Client: The target is a bAvd-like domain-containing protein from the Parcubacteria group, possibly just one domain of it, and the binder is a nanobody.

Target sequence: MPVFIHLKELYISWHSKFYKFPKTSKFSIGTKIDSLFVYSIEQVSLANITYNIEKLGHIKIALSSIDTLKVFLQIAWELGLVETKHYSELSEKIDVVGKMLGGWYGQTLKQNSPAKAREK

Starting nanobody: QVQLVESGGGLVQAGGSLRLSCAASGATGIMDLMTWFRQAPGKEREFVAAVGEDGDETTYLPSVKGRFTISRDNAKNTVYLQMSSLKPEDTAVYYCGGLLITRTERPVARFYWGQGTQVTVSS

This is the structural model for those sequences.
């Protein structure tokens, strides 16, 4: 799934710089950003194995996580923790991921053939 | 224990109107998305309409656009489907659906289905 690959690549790029954060930032904003990346990947993975309409929850949680992640990345950049070039690269790819998730959400919602997911 | 209960179904002549309601009980917050699906005998369940939590984001099955209107009342945690210019092909069991995402540090999503309400459009 393309969105999973994009998220994985983003996380690897982020992680390559995260462990070098000063202690005061690493265990605060750094951990928060790292957790949002991991959570987004988790939710995309769950959406991939979930049937039809029930994917929507996982996709929407991933979208919300990505939006929050972008806010904290901007703050980290303003604090001088993330270099401008790296921030620009991450921000651009996060926007692509957001568009992919939004498209996936809409497609999942509008699917007419049967969301024959098991009714519980 | 969230429950969705549909009402307002019935028998109506072609060209007529019905208003379906679906009340959510047991939810601790506003549903992130509320939907209507329908299933005719021998056919698969199909999407009819959806509305976002703000009430402004609506989506419709093309064949019902202009005839059906989805709306919601968040104070009552209720979604409505106003159906007009009904056709025999609209005959189906109509199911309410709702997506609830918890408002915690680690959100969890649940999608709930109602038991359905029968709509029959006679010619």
């Amino acid at each position: 799934m393309p969105v999973f690959i994009h998220l994985k690549e983003l996380y690897i790029s982020w992680h390559s710089k995260f462990y070098k954060f000063p202690k005061t930032s690493k265990f605060s904003i750094g951990t928060k950003i790292d957790s949002l990346f991991v959570y987004s990947i988790e939710q995309v993975s769950l959406a991939n194995i979930t049937y039809n309409i029930e994917k929507l929850g996982h996709i929407k949680i991933a979208l919300s996580s990505i939006d929050t992640l972008k806010v904290f990345l901007q703050i980290a950049w303003e604090l001088g923790l993330v270099e401008t070039k790296h921030y620009s690269e991450l921000s651009e790819k996060i926007d692509v991921v957001g568009k992919m998730l939004g498209g996936w959400y809409g497609q999942t919602l509008k699917q007419n053939s049967p969301a024959k997911a098991r009714e519980k | 224990q969230v429950q969705l209960v549909e009402s307002g179904g019935g028998l109506v002549q072609a060209g007529g109107s019905l208003r379906l309601s679906c009340a959510a009980s047991g939810a601790t917050g506003i549903m992130d998305l509320m939907t209507w699906f329908r299933q005719a005998p021998g056919k698969e369940r199909e999407f009819v309409a959806a509305v976002g939590e703000d009430g402004d984001e609506t989506t419709y099955l093309p064949s019902v656009k202009g005839r059906f209107t989805i709306s919601r009342d968040n104070a009552k945690n209720t979604v409505y489907l106003q159906m007009s210019s009904l056709k025999p092909e609209d005959t189906a069991v109509y199911y309410c659906g709702g997506l609830l995402i918890t408002r915690t540090e680690r959100p969890v999503a649940r999608f709930y289905w109602g038991q359905g309400t029968q709509v029959t459009v006679s010619s």

Where is the site?

Consultant: It is a mostly helical surface, with nonpolar target residues such as I53, L56, I61 and L109 alongside the charged E42 and K60. Numbering runs sequentially along each chain, not by an antibody scheme. All structures and outcomes here are computed, and none is confirmed by experiment. Each design is compared with the reference, meaning the best so far, initially the starting nanobody.

Client: What does T58K in CDR2 do?

Consultant: Predicted binding is essentially unchanged. Neither threonine nor lysine keeps a contact with the target, so the added charge apparently has no partner. The reference keeps T58.

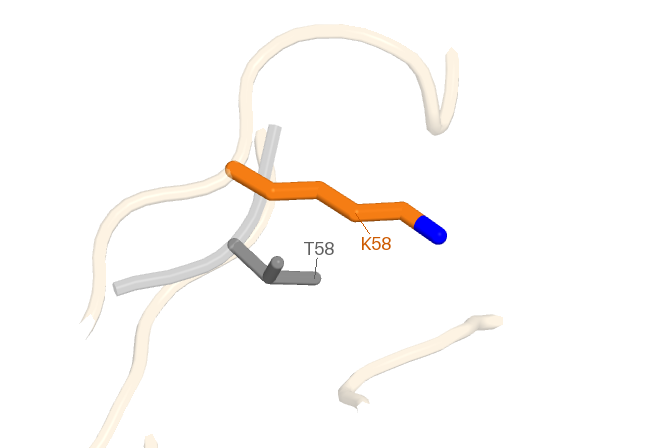
T58K, with the old side chain gray and the new one orange; target residues, blue in close-ups, are too distant to appear here. Each close-up shows one of several predicted models, with close polar atoms joined by dashes; the text follows the consensus of the predictions, so the two can differ.

Client: And L99D, in CDR3?

Consultant: That is predicted to be severely damaging. Leucine lies against target L56 and G57, whereas with aspartate the nanobody cannot be placed reliably. Burying a charge on that nonpolar patch is probably costly.

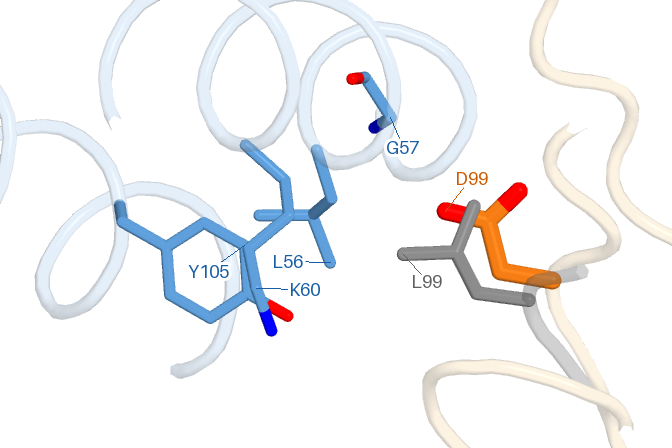
L99D, with target L56, G57, K60 and Y105.

Client: How does L99P compare?

Consultant: It also brings a large predicted loss. No dependable binding arrangement emerges, but proline plausibly cannot reproduce leucine's fit against target L56 and G57, and it constrains the backbone too. L99 stays.

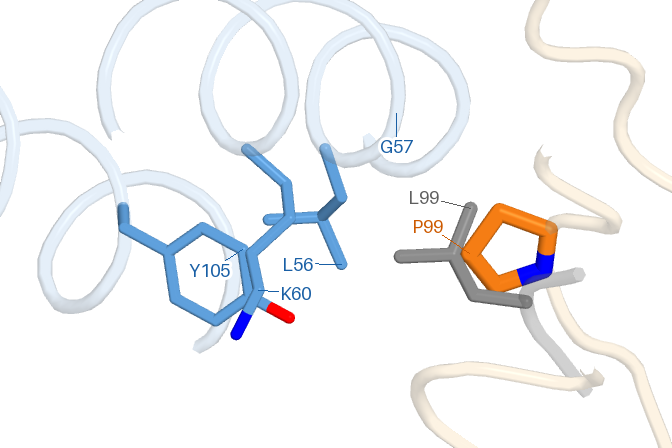
L99P beside target L56, G57, K60 and Y105.

Client: What about P107I, further along CDR3?

Consultant: Predicted affinity decreases, so P107 is retained. Proline rests against target Y39 and I61, and its backbone hydrogen-bonds to Y39. The isoleucine design's placement is uncertain, so I can only infer that the ring helps shape the loop.

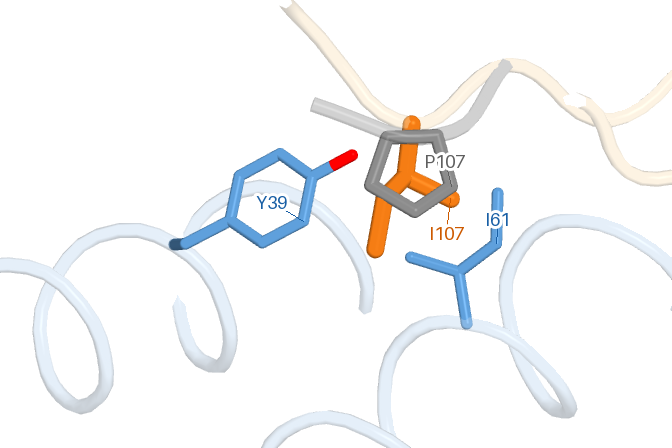
P107I overlaid on the reference pose, with target Y39 and I61.

Client: What happens with F111I in the same loop?

Consultant: It is computed to be unfavorable and is dropped. Phenylalanine covers target I53, while isoleucine leaves the geometry of the complex in doubt. Both are hydrophobic, which suggests that the ring's size or flat shape matters.

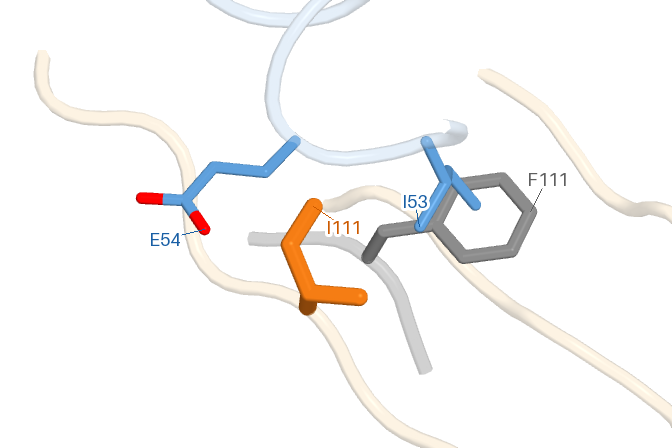
F111I near target I53 and E54.

Client: How does G52E in CDR2 fare?

Consultant: Predicted binding is improved. Glycine has no lasting target contact, but glutamate forms a salt bridge with target K60 and a hydrogen bond to target Y105. Its carboxylate suits both the lysine's positive charge and the tyrosine's hydroxyl, which likely explains the gain. This design becomes the reference.

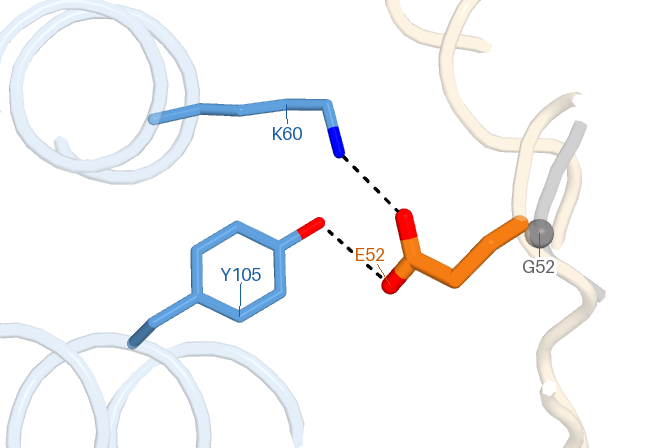
G52E, with target K60 and Y105.

Client: On that background, what does T35A in CDR1 do?

Consultant: It is predicted to be advantageous. Threonine only grazes target L109, and alanine makes no persistent contact. The gains over the reference lie nearby: binder L33 settles against target Y105 and L109, and framework residue F37 meets target N112. The smaller side chain may let its neighbors fit more closely. The reference now carries G52E and T35A.

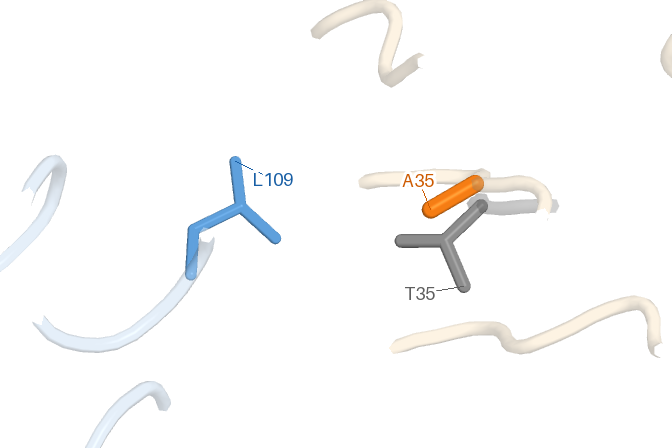
T35A next to target L109.

Client: And the charge reversal E53R in CDR2?

Consultant: It is predicted to be tolerated, with no clear benefit, so E53 stays. Glutamate's salt bridge to target K60 disappears, arginine finds no stable partner, and binder D32 also loses touch with K60. Those contacts seem dispensable, perhaps because binder E52 already pairs with that lysine.

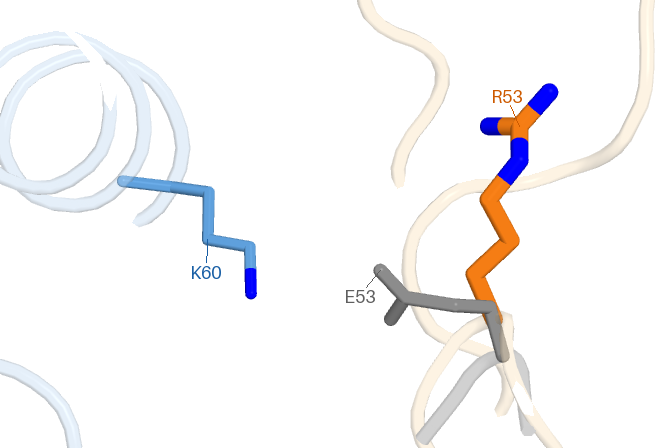
E53R, with target K60.

Client: What about L99I in CDR3?

Consultant: Predicted affinity decreases sharply, and the substitution is discarded. Isoleucine still meets target L56 and G57 and adds I53. Binder T59 also reaches target L109, and the backbone of binder P107 gains a hydrogen bond to target Y39. However, binder L33 loses target Y105 and L109, and P107 loses target I61. Branching at the beta carbon, next to the backbone, may change how the nanobody seats, at a cost the new contacts do not repay.

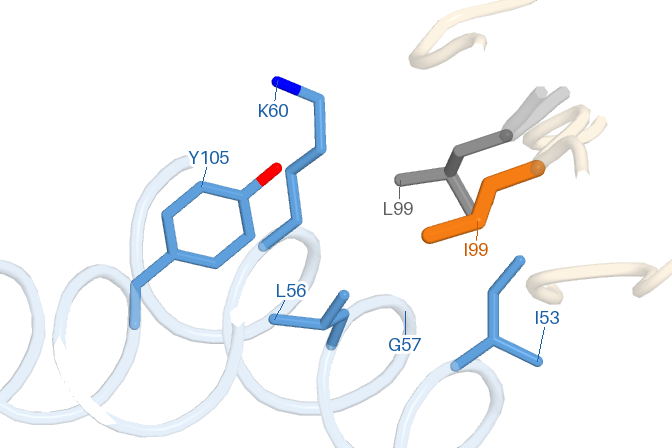
L99I among target I53, L56, G57, K60 and Y105.

Client: What does F111S do in that loop?

Consultant: Predicted binding is reduced. In the reference, phenylalanine lies against target I53 and L56. Serine touches target I53 and E54, with side-chain and backbone hydrogen bonds to E54, and the nanobody shifts. Binder T59, L99 and P107 gain contacts with target L109, I53 and Y39, respectively, while binder D32 loses target K60 and binder L33 loses target Y105 and L109. Together with F111I, this suggests that neither polar bonds nor a smaller hydrophobic group can replace the ring. F111 remains.

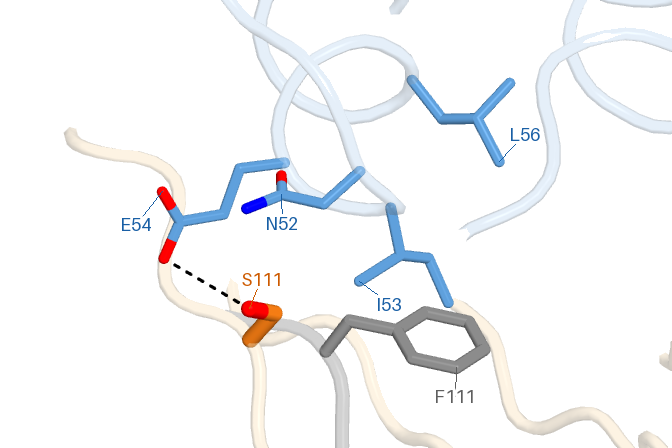
F111S, with target N52, I53, E54 and L56.

Client: How about L33V in CDR1?

Consultant: That gives a predicted loss. Leucine spans target Y105 and L109, whereas valine touches target K60 instead, and binder F37 parts from target N112. Valine may lack the reach or shape to fill leucine's place.

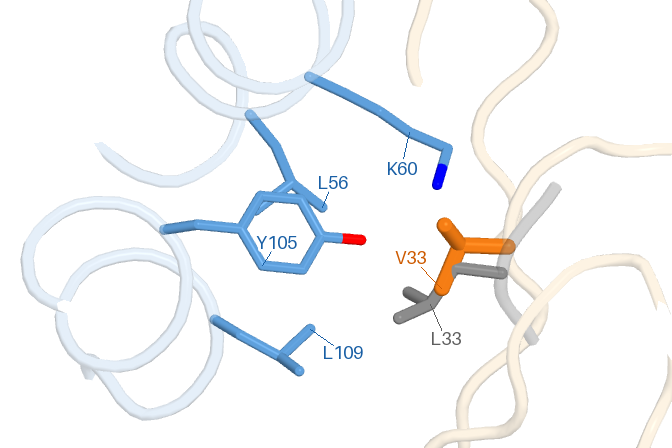
L33V among target L56, K60, Y105 and L109.

Client: And L33I?

Consultant: It is computed to be strongly unfavorable. Isoleucine keeps target L109 but loses Y105, and binder F37 again leaves target N112, although binder P107 gains its backbone hydrogen bond to target Y39. Both replacements are beta-branched, so shape probably matters beyond size. The contacts do not explain why isoleucine fares worse than valine. The reference keeps L33.

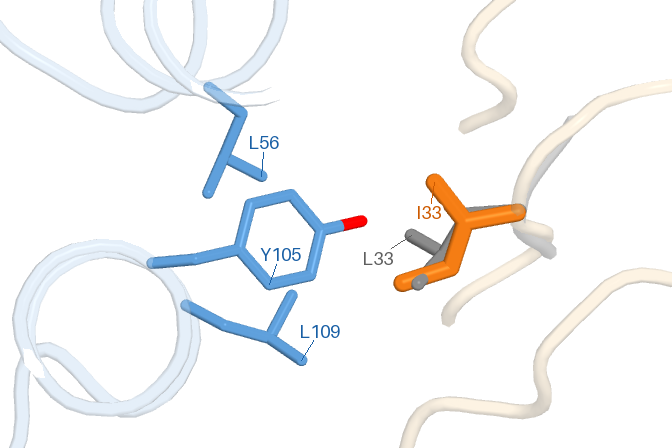
L33I, with target L56, Y105 and L109.

Client: What is the effect of L99K in CDR3?

Consultant: Predicted binding is greatly reduced, so L99 stays. Leucine's fit against target L56 and G57 gives way to a complex too uncertain to interpret. Lysine would bring a positive charge onto a nonpolar patch near target K60. Since aspartate, proline and isoleucine also do badly, the position appears to need both leucine's hydrophobicity and its shape.

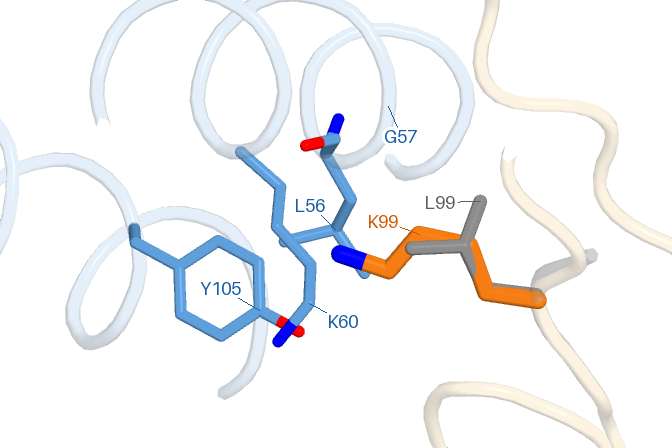
L99K overlaid on the reference pose, with target L56, G57, K60 and Y105.

Client: What does D32N in CDR1 change?

Consultant: Predicted affinity stays about level, and D32 is kept. Aspartate rests against target K60, while asparagine only brushes it, and the salt bridge from binder E53 to K60 is lost. As with E53R, these additional contacts with the lysine seem to contribute little.

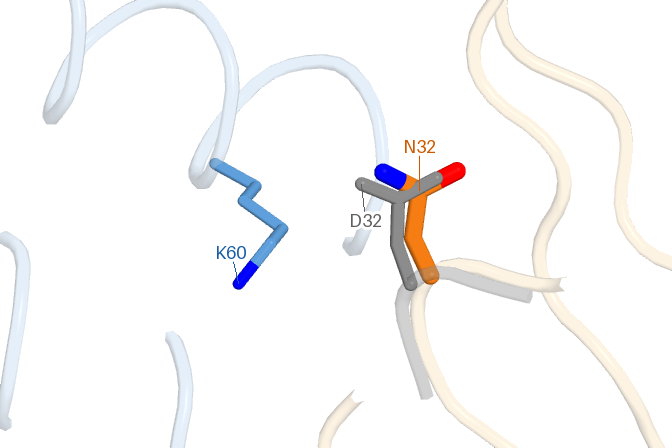
D32N beside target K60.

Client: And A109P in CDR3?

Consultant: Predicted affinity increases, making this the new reference. Alanine contacts target G57, whereas proline extends across target G57, H58 and I61, although binder P107 gives up I61. The ring probably covers more of the helix surface and may also stiffen the loop in a suitable shape.

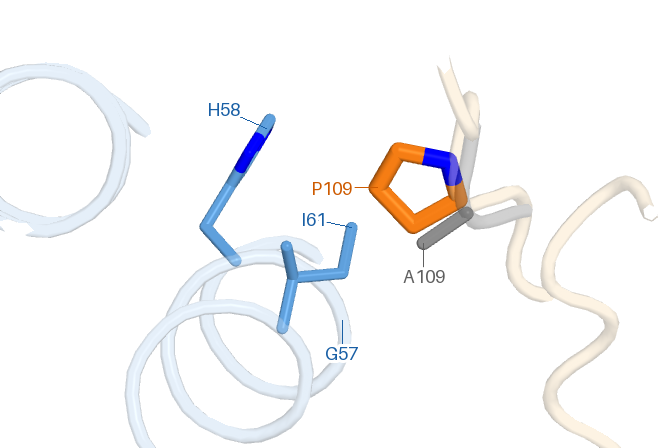
A109P, with target G57, H58 and I61.

Client: Which design is best overall?

Consultant: The one combining G52E, T35A and A109P. It shows a large predicted gain over the start, and its interface is modelled with confidence.

Final nanobody: QVQLVESGGGLVQAGGSLRLSCAASGATGIMDLMAWFRQAPGKEREFVAAVEEDGDETTYLPSVKGRFTISRDNAKNTVYLQMSSLKPEDTAVYYCGGLLITRTERPVPRFYWGQGTQVTVSS

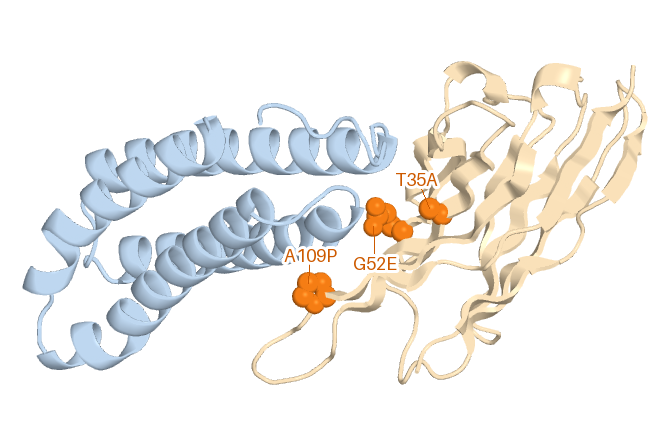
The final complex, with the target pale blue, the binder pale orange and the side chains introduced by T35A, G52E and A109P as orange spheres.

Client: What does this target want from a binder?

Consultant: The predictions favor closely fitted nonpolar side chains along its helices. In CDR3, that means leucine at 99 against target L56 and G57, phenylalanine at 111 over target I53 and L56, and proline at 109 across target G57, H58 and I61. Proline is also preferred to isoleucine at binder position 107. In CDR1, they favor leucine at 33 against target Y105 and L109, with a small alanine at 35. In CDR2, they favor glutamate at 52, pairing with target K60 and Y105.

Binder F37, F47, A50 and I101 add packing, and binder R106 forms a salt bridge with target E42, but no substitution tests their importance. Binder positions 32, 53 and 58 tolerate the changes tried.

The predictions argue against charge or proline at binder position 99, beta-branching at 33 or 99, and smaller replacements for the ring at 111. Even exchanging leucine for its isomer can bring a large predicted loss, so any new contact needs weighing against the packing it displaces.